Biochemist: The target is a CoiA nuclease-like domain-containing competence protein from Dictyobacter, possibly just one domain of it.

Target sequence: MPFVAEHRTTGERIDITQHKTPHSDINQQDCICPLCGTDLFLRVGLIRQPHFAHRAQCTTQYQSHPETAAHRHGKLYLQHHLKEEFPEYTQATIELEVKLQPIWRVADLLVTFPTGVRQAHEIQLAVITTKELEERTNDYTSMGIDVVWWLGGEADKDHNRQWCVETFGYSLSIQYALE

Starting minibinder, 94 residues: MKKKKEKLKIKIEIYVNKKRVFELVVEISSDSESDEERERRARRLVDESLKRVDKFLKSSDSDLSEEQKAKLRRDFIFALKFVYYAIVFGFKKR

Structure prediction before any mutation:
């Protein structure tokens, strides 16, 4: 989770993308990883996007999707620009890398509409069974969250697409490569 | 050393009733177009793709409810914005 830390004391979400001056706005000593609980450090430079990093290595990892740099940058740009260009999203709140409890999931993007409707966008690239798709969908549904599955990589299989069609009426696939 | 000669490929598909009803394939090179040309192409691609999906949604051969149609259209707009920004900003850094 390169963009989100948890406050050590308050447990509050710290989204580095919401700060114009992260070096002065964020106390690095307050930042822990929401998944493994270890200390995070701010990386703020002239060349790279401001982000959080672990000191050495993450010794415990919460399961998440593999991501490319373009997927991460795409999420950031969508958060900033989706509201401005599409009236459906003008008053929605868009959050990156949202930890959802008690289900222990990390949503890639969570959209909250003014009506209170919440929508999670999940880019699934790793192999997954239809039983796992159903279980994870039920987890989201138990929280009142509408899930949108983007099937790619090893997950983009006939049985998973068919499950989505039977469950939602349609299936969405995505492939993305930067080489 | 990551500044030039990169290639970006994006594919989006929509399936309804075990049938692929929409496909978008985009391939771009980091040095093939100016920033302005790339943005114009991305805008046109978004507009054309939305029109194609809207035409499908208005047709009588979908098995989708009106709620499902609205949801699919909303989800697809999200995807088009992702594609737009990947084309326009995918080779840039902040």
């Amino acid at each position: 989770m390169p963009f989100v830390a948890e406050h050590r004391t308050t447990g509050e979400r710290i989204d580095i993308t919401q700060h114009k001056t992260p070096h002065s706005d964020i106390n690095q000593q307050d930042c822990i990883c929401p998944l493994c609980g270890t200390d995070l450090f701010l990386r703020v430079g002239l060349i790279r996007q401001p982000h959080f990093a672990h000191r050495a290595q993450c010794t415990t990892q919460y399961q998440s999707h593999p991501e490319t740099a373009a997927h991460r940058h795409g999420k950031l740009y969508l958060q900033h620009h989706l509201k401005e260009e599409f009236p459906e999203y003008t008053q929605a709140t868009i959050e990156l890398e949202v930890k959802l409890q008690p289900i222990w999931r990390v949503a890639d993007l969570l959209v909250t509409f003014p009506t209170g409707v919440r929508q999670a966008h999940e880019i699934q690239l790793a192999v997954i069974t239809t039983k796992e798709l159903e279980e994870r969908t039920n987890d989201y549904t138990s929280m009142g969250i509408d899930v949108v599955w983007w099937l790619g990589g090893e997950a983009d299989k006939d049985h998973n697409r068919q499950w989505c069609v039977e469950t939602f009426g349609y299936s969405l696939s995505i492939q993305y490569a930067l080489e | 050393m990551k500044k030039k000669k990169e290639k970006l490929k994006i594919k989006i598909e929509i399936y309804v009733n075990k049938k692929r009803v929409f496909e978008l394939v985009v391939e771009i090179s980091s040095d093939s177009e100016s920033d302005e040309e790339r943005e114009r192409r991305a805008r046109r691609l978004v507009d054309e793709s939305l029109k194609r999906v809207d035409k499908f949604l208005k047709s009588s051969d979908s098995d989708l409810s009106e709620e499902q149609k609205a949801k699919l259209r909303r989800d697809f707009i999200f995807a088009l914005k992702f594609v737009y920004y990947a084309i326009v900003f995918g080779f840039k850094k902040r």

Where does the binder sit?

Structural biologist: Its first strand pairs with the target strand spanning S171 to E179, and its second helix lies across the neighboring sheet and helical surface. Every structure and outcome here is a computational prediction, unconfirmed by experiment.

Biochemist: Each mutant is built on the best design so far, the incumbent, and compared with it. What do L72->H, F78->L and K81->R in helix 2 do?

Structural biologist: Predicted affinity falls sharply. Originally, binder L72 rests on target Y170, F78 on target L78, L109 and H121, and K81 on target L82 and F86. The mutant cannot be placed reliably, so its contacts are unknown. Weaker hydrophobic packing is plausible, but no single edit can be blamed.

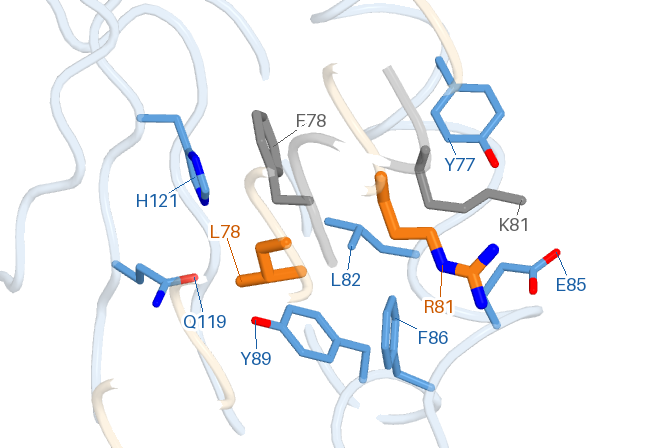
F78->L and K81->R near target L82, F86 and H121, with old side chains gray, new ones orange and target residues blue. These views use one predicted model apiece and draw its polar contacts as dashes; the text follows the consensus of the predictions, so the two can differ.

Biochemist: And I10->V in strand 1?

Structural biologist: It ranks about level, and the incumbent stays. Isoleucine lies against target Y176, whereas the shorter valine only grazes it and Q175. Binder A86 now meets target Y176, perhaps compensating.

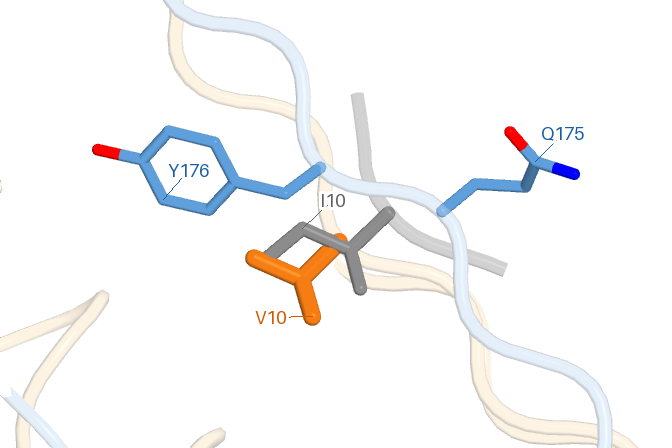
I10->V beside target Q175 and Y176.

Biochemist: What about L8->S in strand 1, with Q68->R and D75->S in helix 2?

Structural biologist: That mutant ranks far lower. In the incumbent, L8 contacts target Y176, Q68 hydrogen-bonds to the target's F168 backbone, and D75 hydrogen-bonds to target Q119 and Y170 while touching V148. Serines may be too short to replace those interactions, but there is no dependable model of this complex to check.

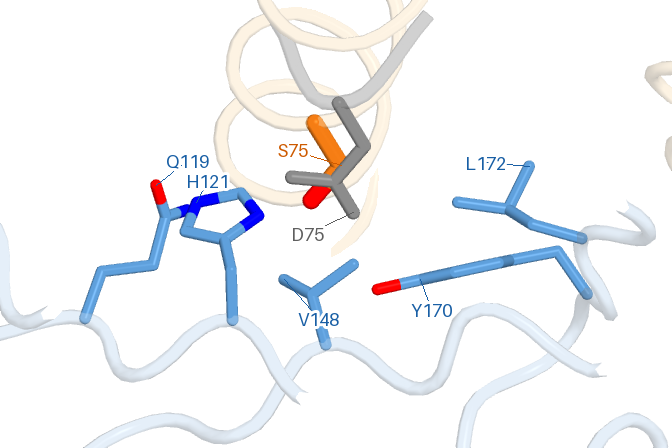
D75->S near target Q119, V148 and Y170.

Biochemist: How does N17->G fare, in the loop after strand 1?

Structural biologist: Predicted affinity rises, making this the incumbent. Asparagine only brushes target V165, and glycine is similarly peripheral to target Q162, V165 and G169. Binder V16, K18 and F82 actually lose some packing, so contacts don't explain the gain. Glycine may let the loop turn with less strain.

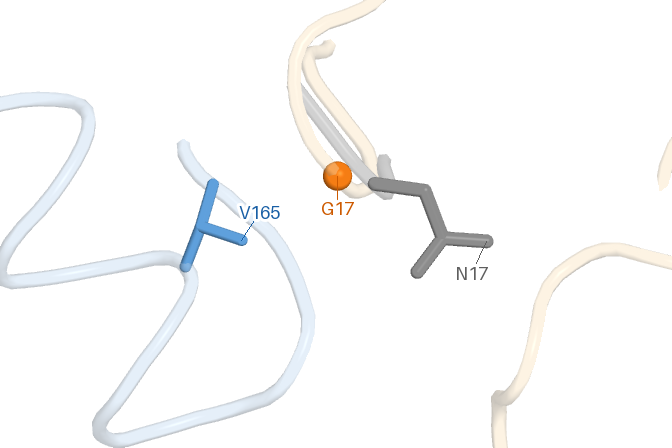
N17->G beside target V165.

Biochemist: With G17 carried forward, what does K7->F do at the start of strand 1?

Structural biologist: It is expected to hurt. Both residues make the same backbone hydrogen bond with target E179, leaving no obvious cause. Possibly a positive charge suits that acidic neighbor better than an aromatic ring.

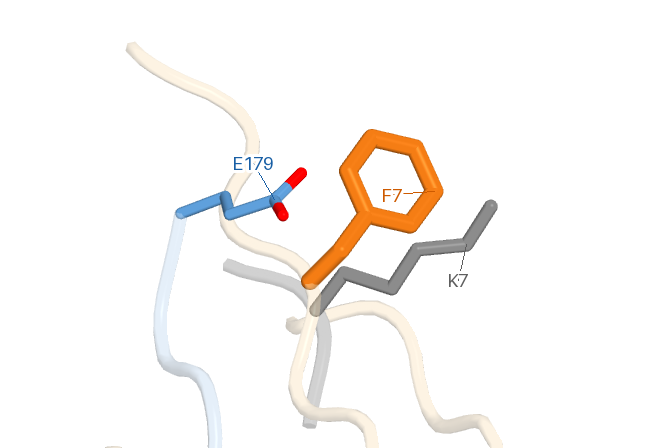
K7->F beside target E179.

Biochemist: Suppose helix 2 takes Q68->D, Y85->R and F89->L.

Structural biologist: Predicted affinity falls steeply. Binder D68 lacks glutamine's side-chain donor and loses the hydrogen bond to target F168. Binder R85 still lies on target Y77, but L89 gives up phenylalanine's contact with that ring. Binder K71 also lets go of target D146 and Y170. Losses at either end of the helix could contribute.

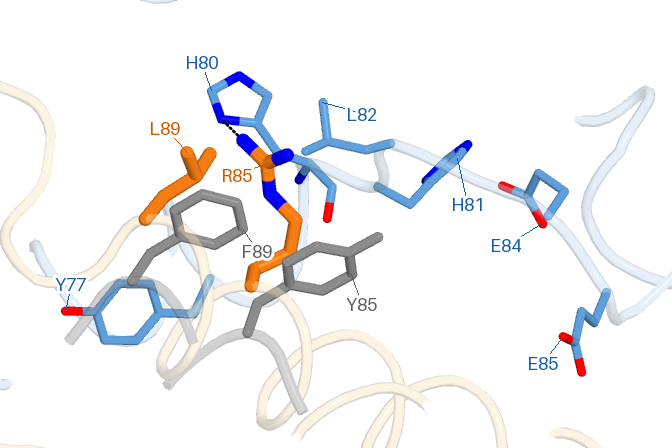
Y85->R and F89->L near target Y77 and H81.

Biochemist: What happens with G17->Q in the loop?

Structural biologist: The mutant ranks lower. Like glycine, glutamine merely skims target V165, although binder K18 regains its contact with target Q162. Glycine outranks both amides here, consistent with loop geometry mattering more than contact.

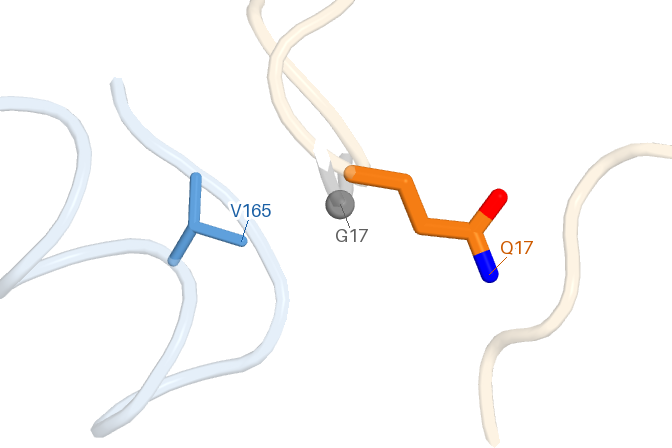
G17->Q beside target V165.

Biochemist: And K9->N in strand 1, plus Q68->L and A86->M in helix 2?

Structural biologist: Together they are expected to hurt. Binder N9 keeps the backbone pairing with target A177, but a hydrogen bond replaces lysine's salt bridge to target E179. Binder L68 trades the bond to target F168 for packing against G169 and Y170. Binder M86 touches target Y176 as alanine does, while binder L8, K11 and I14 lose packing. Weaker polar contacts or crowding by methionine might be responsible.

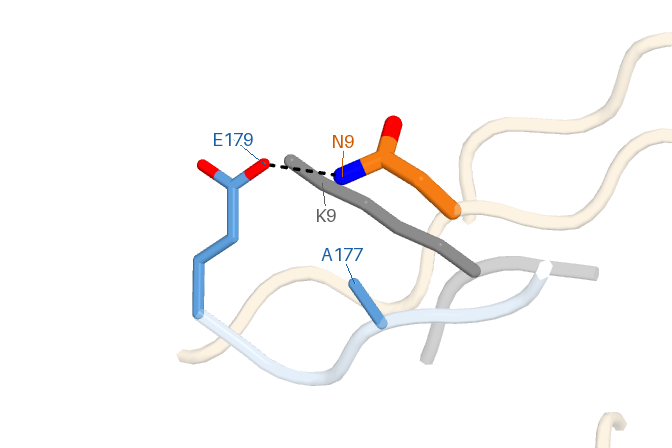
K9->N beside target A177 and E179.

Biochemist: What of K11->L in strand 1, L64->A in the loop before helix 2, and Q68->L?

Structural biologist: This combination ranks much lower. Binder L11 preserves the backbone bond and packing with target Q175. However, binder A64 loses leucine's contact with target G169, and L68 settles there instead of bonding to target F168. Binder K71 also loses its hydrogen bond to target Y170. That suggests trouble around the start of helix 2, without isolating an edit.

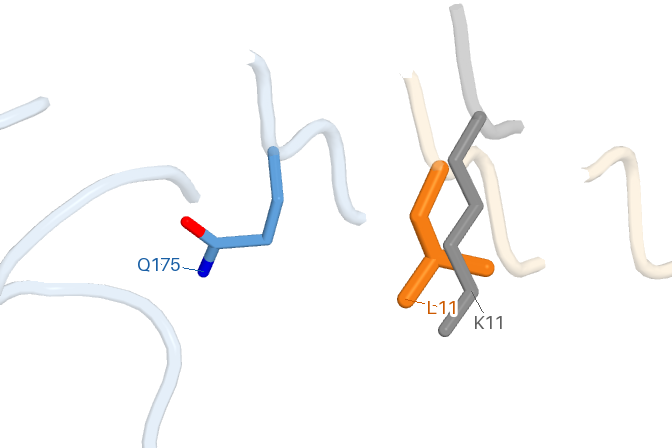
K11->L beside target Q175.

Biochemist: How about I12->Q in strand 1, R43->K in helix 1 and F82->E in helix 2?

Structural biologist: Predicted affinity falls. Binder K43 loses arginine's salt bridge to target E85. Binder Q12 and E82 still touch target I174, and E82 hydrogen-bonds to target Y176 in place of ring packing. Burying polar groups against this hydrophobic patch probably carries a cost, though it cannot be separated from the lost bridge.

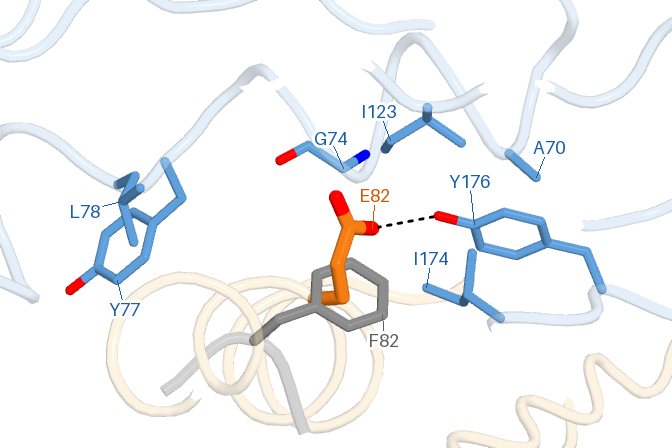
F82->E among target G74, I174 and Y176.

Biochemist: What follows from E6->I just before strand 1, K9->P within it, and R74->Y in helix 2?

Structural biologist: They are expected to hurt badly. Proline has no backbone NH to donate, and binder position 9 loses both its pairing with target A177 and its salt bridge to E179. Binder K7 comes unpaired too, and position 6 loses its already faint contact. Binder Y74 keeps target Y89 but exchanges F113 for E88. A frayed strand is a likely contributor.

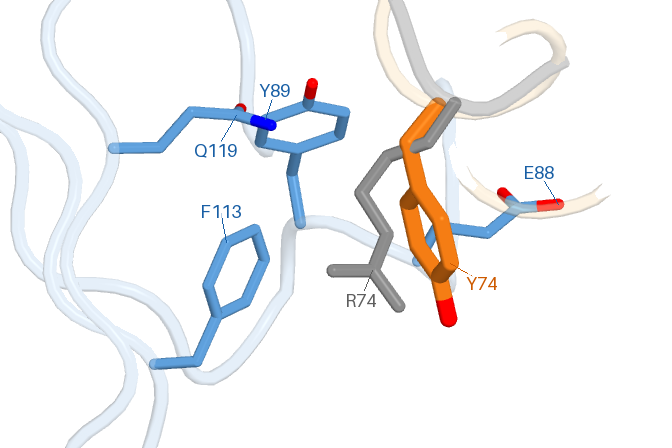
R74->Y near target E88, Y89 and F113.

Biochemist: And G17->N in the loop, with K81->W and Y84->F in helix 2?

Structural biologist: That ranks lower than the incumbent. Binder N17 restores the less favored loop residue, hardly reaching target V165. Binder W81 spreads over the target's surface from Y77 to F86, but forfeits lysine's salt bridge to target E85 and hydrogen bond to the H81 backbone. Binder F84 makes a new contact with target Y77, apparently not enough to compensate.

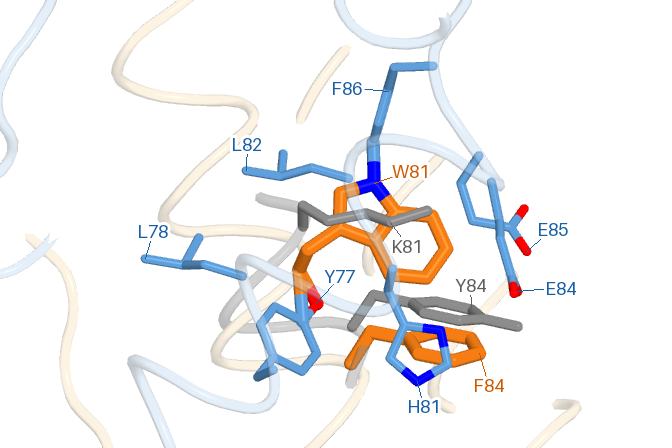
K81->W and Y84->F near target Y77, H81, E85 and F86.

Biochemist: What does K81->W do alone?

Structural biologist: Predicted affinity falls here too. Tryptophan retains lysine's packing against target L78, L82 and F86, but neither its salt bridge nor its hydrogen bond. Lysine seems to suit this spot because it combines a greasy stem with a charged tip.

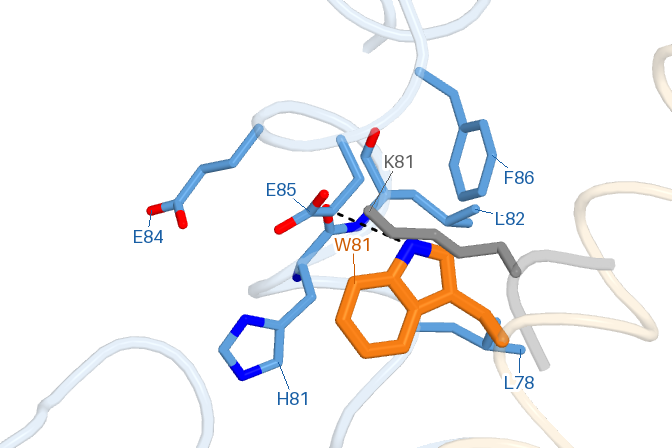
K81->W among target H81, L82, E85 and F86.

Biochemist: And L64->E, in the loop before helix 2?

Structural biologist: The mutant ranks far lower. Leucine rests against target G169, while glutamate finds no lasting partner. Binder K71 also loses its salt bridge to target D146, and binder R74 parts from target Y89. Leucine may seat the helix by covering the backbone that glycine leaves exposed, which would also fit the mutant containing L64->A.

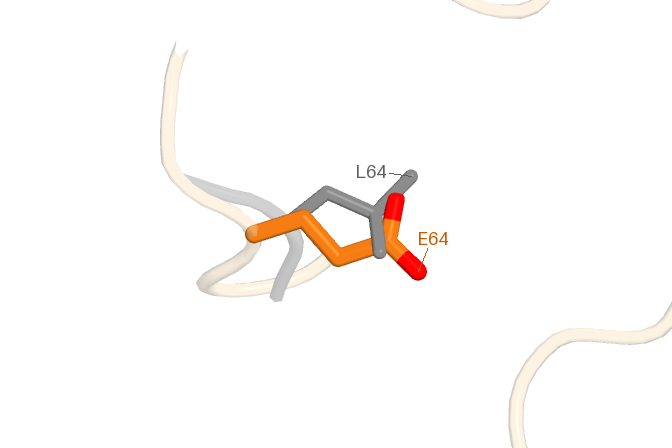
L64->E, with the old binder superimposed on the new pose and no target residue near enough to draw.

Biochemist: What about L8->M, I12->L and Y15->W, all in strand 1?

Structural biologist: This mutant ranks higher and becomes the incumbent. The partners are unchanged: binder M8 meets target Y176, L12 meets target I174, and W15 lies against target R161 while pairing with the S171 backbone. Elsewhere, binder R74 gains packing with target E88, and binder Y85 hydrogen-bonds to the backbone of target G74, which binder F82 no longer touches. The broader indole may cover arginine better, or the aliphatic replacements may fit more comfortably, but the credit belongs to the set.

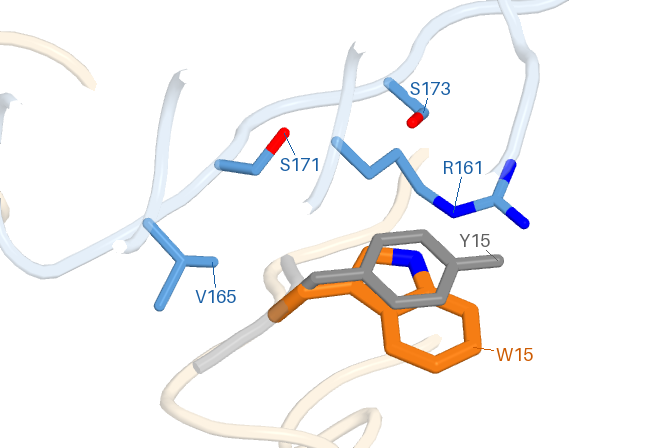
Y15->W near target R161, V165 and S171.

Biochemist: Which design comes out best overall?

Structural biologist: That one, which carries L8->M, I12->L, Y15->W and N17->G. It ranks higher than the start, and its interface is confidently predicted.

Final sequence: MKKKKEKMKIKLEIWVGKKRVFELVVEISSDSESDEERERRARRLVDESLKRVDKFLKSSDSDLSEEQKAKLRRDFIFALKFVYYAIVFGFKKR

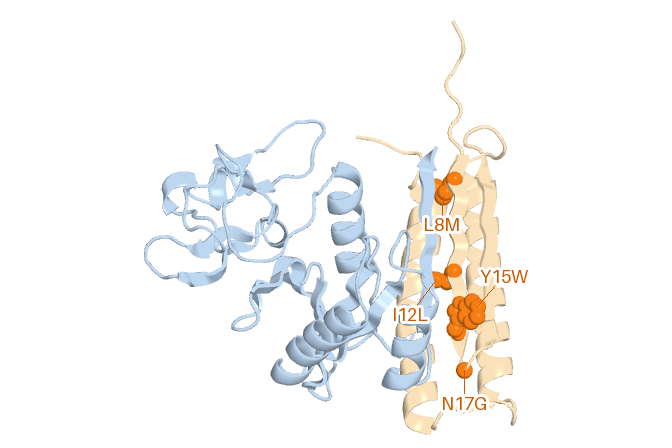
The final complex, with the target pale blue, the binder pale orange and side chains that differ from the start as orange spheres.

Biochemist: So what does this target want from a binder?

Structural biologist: The predictions favor an unbroken strand at binder positions 7 to 15, paired with target S171 to E179. It carries lysines near target E179, hydrophobic side chains at 8, 10, 12 and 14, and an aromatic at 15, followed by glycine at 17 in the loop.

Single edits also support binder L64 against target G169 and K81 reaching target E85. Combined edits suggest, less certainly, keeping binder Q68 and D75 for hydrogen bonds, R43 for its salt bridge, and L72, F78, F82, Y85 and F89 for packing.

The predictions disfavor glutamate at binder position 64, tryptophan at 81 and phenylalanine at 7, and probably also proline in the paired strand or polar groups against target I174. Extra packing is not expected to make up for a well-placed salt bridge or hydrogen bond.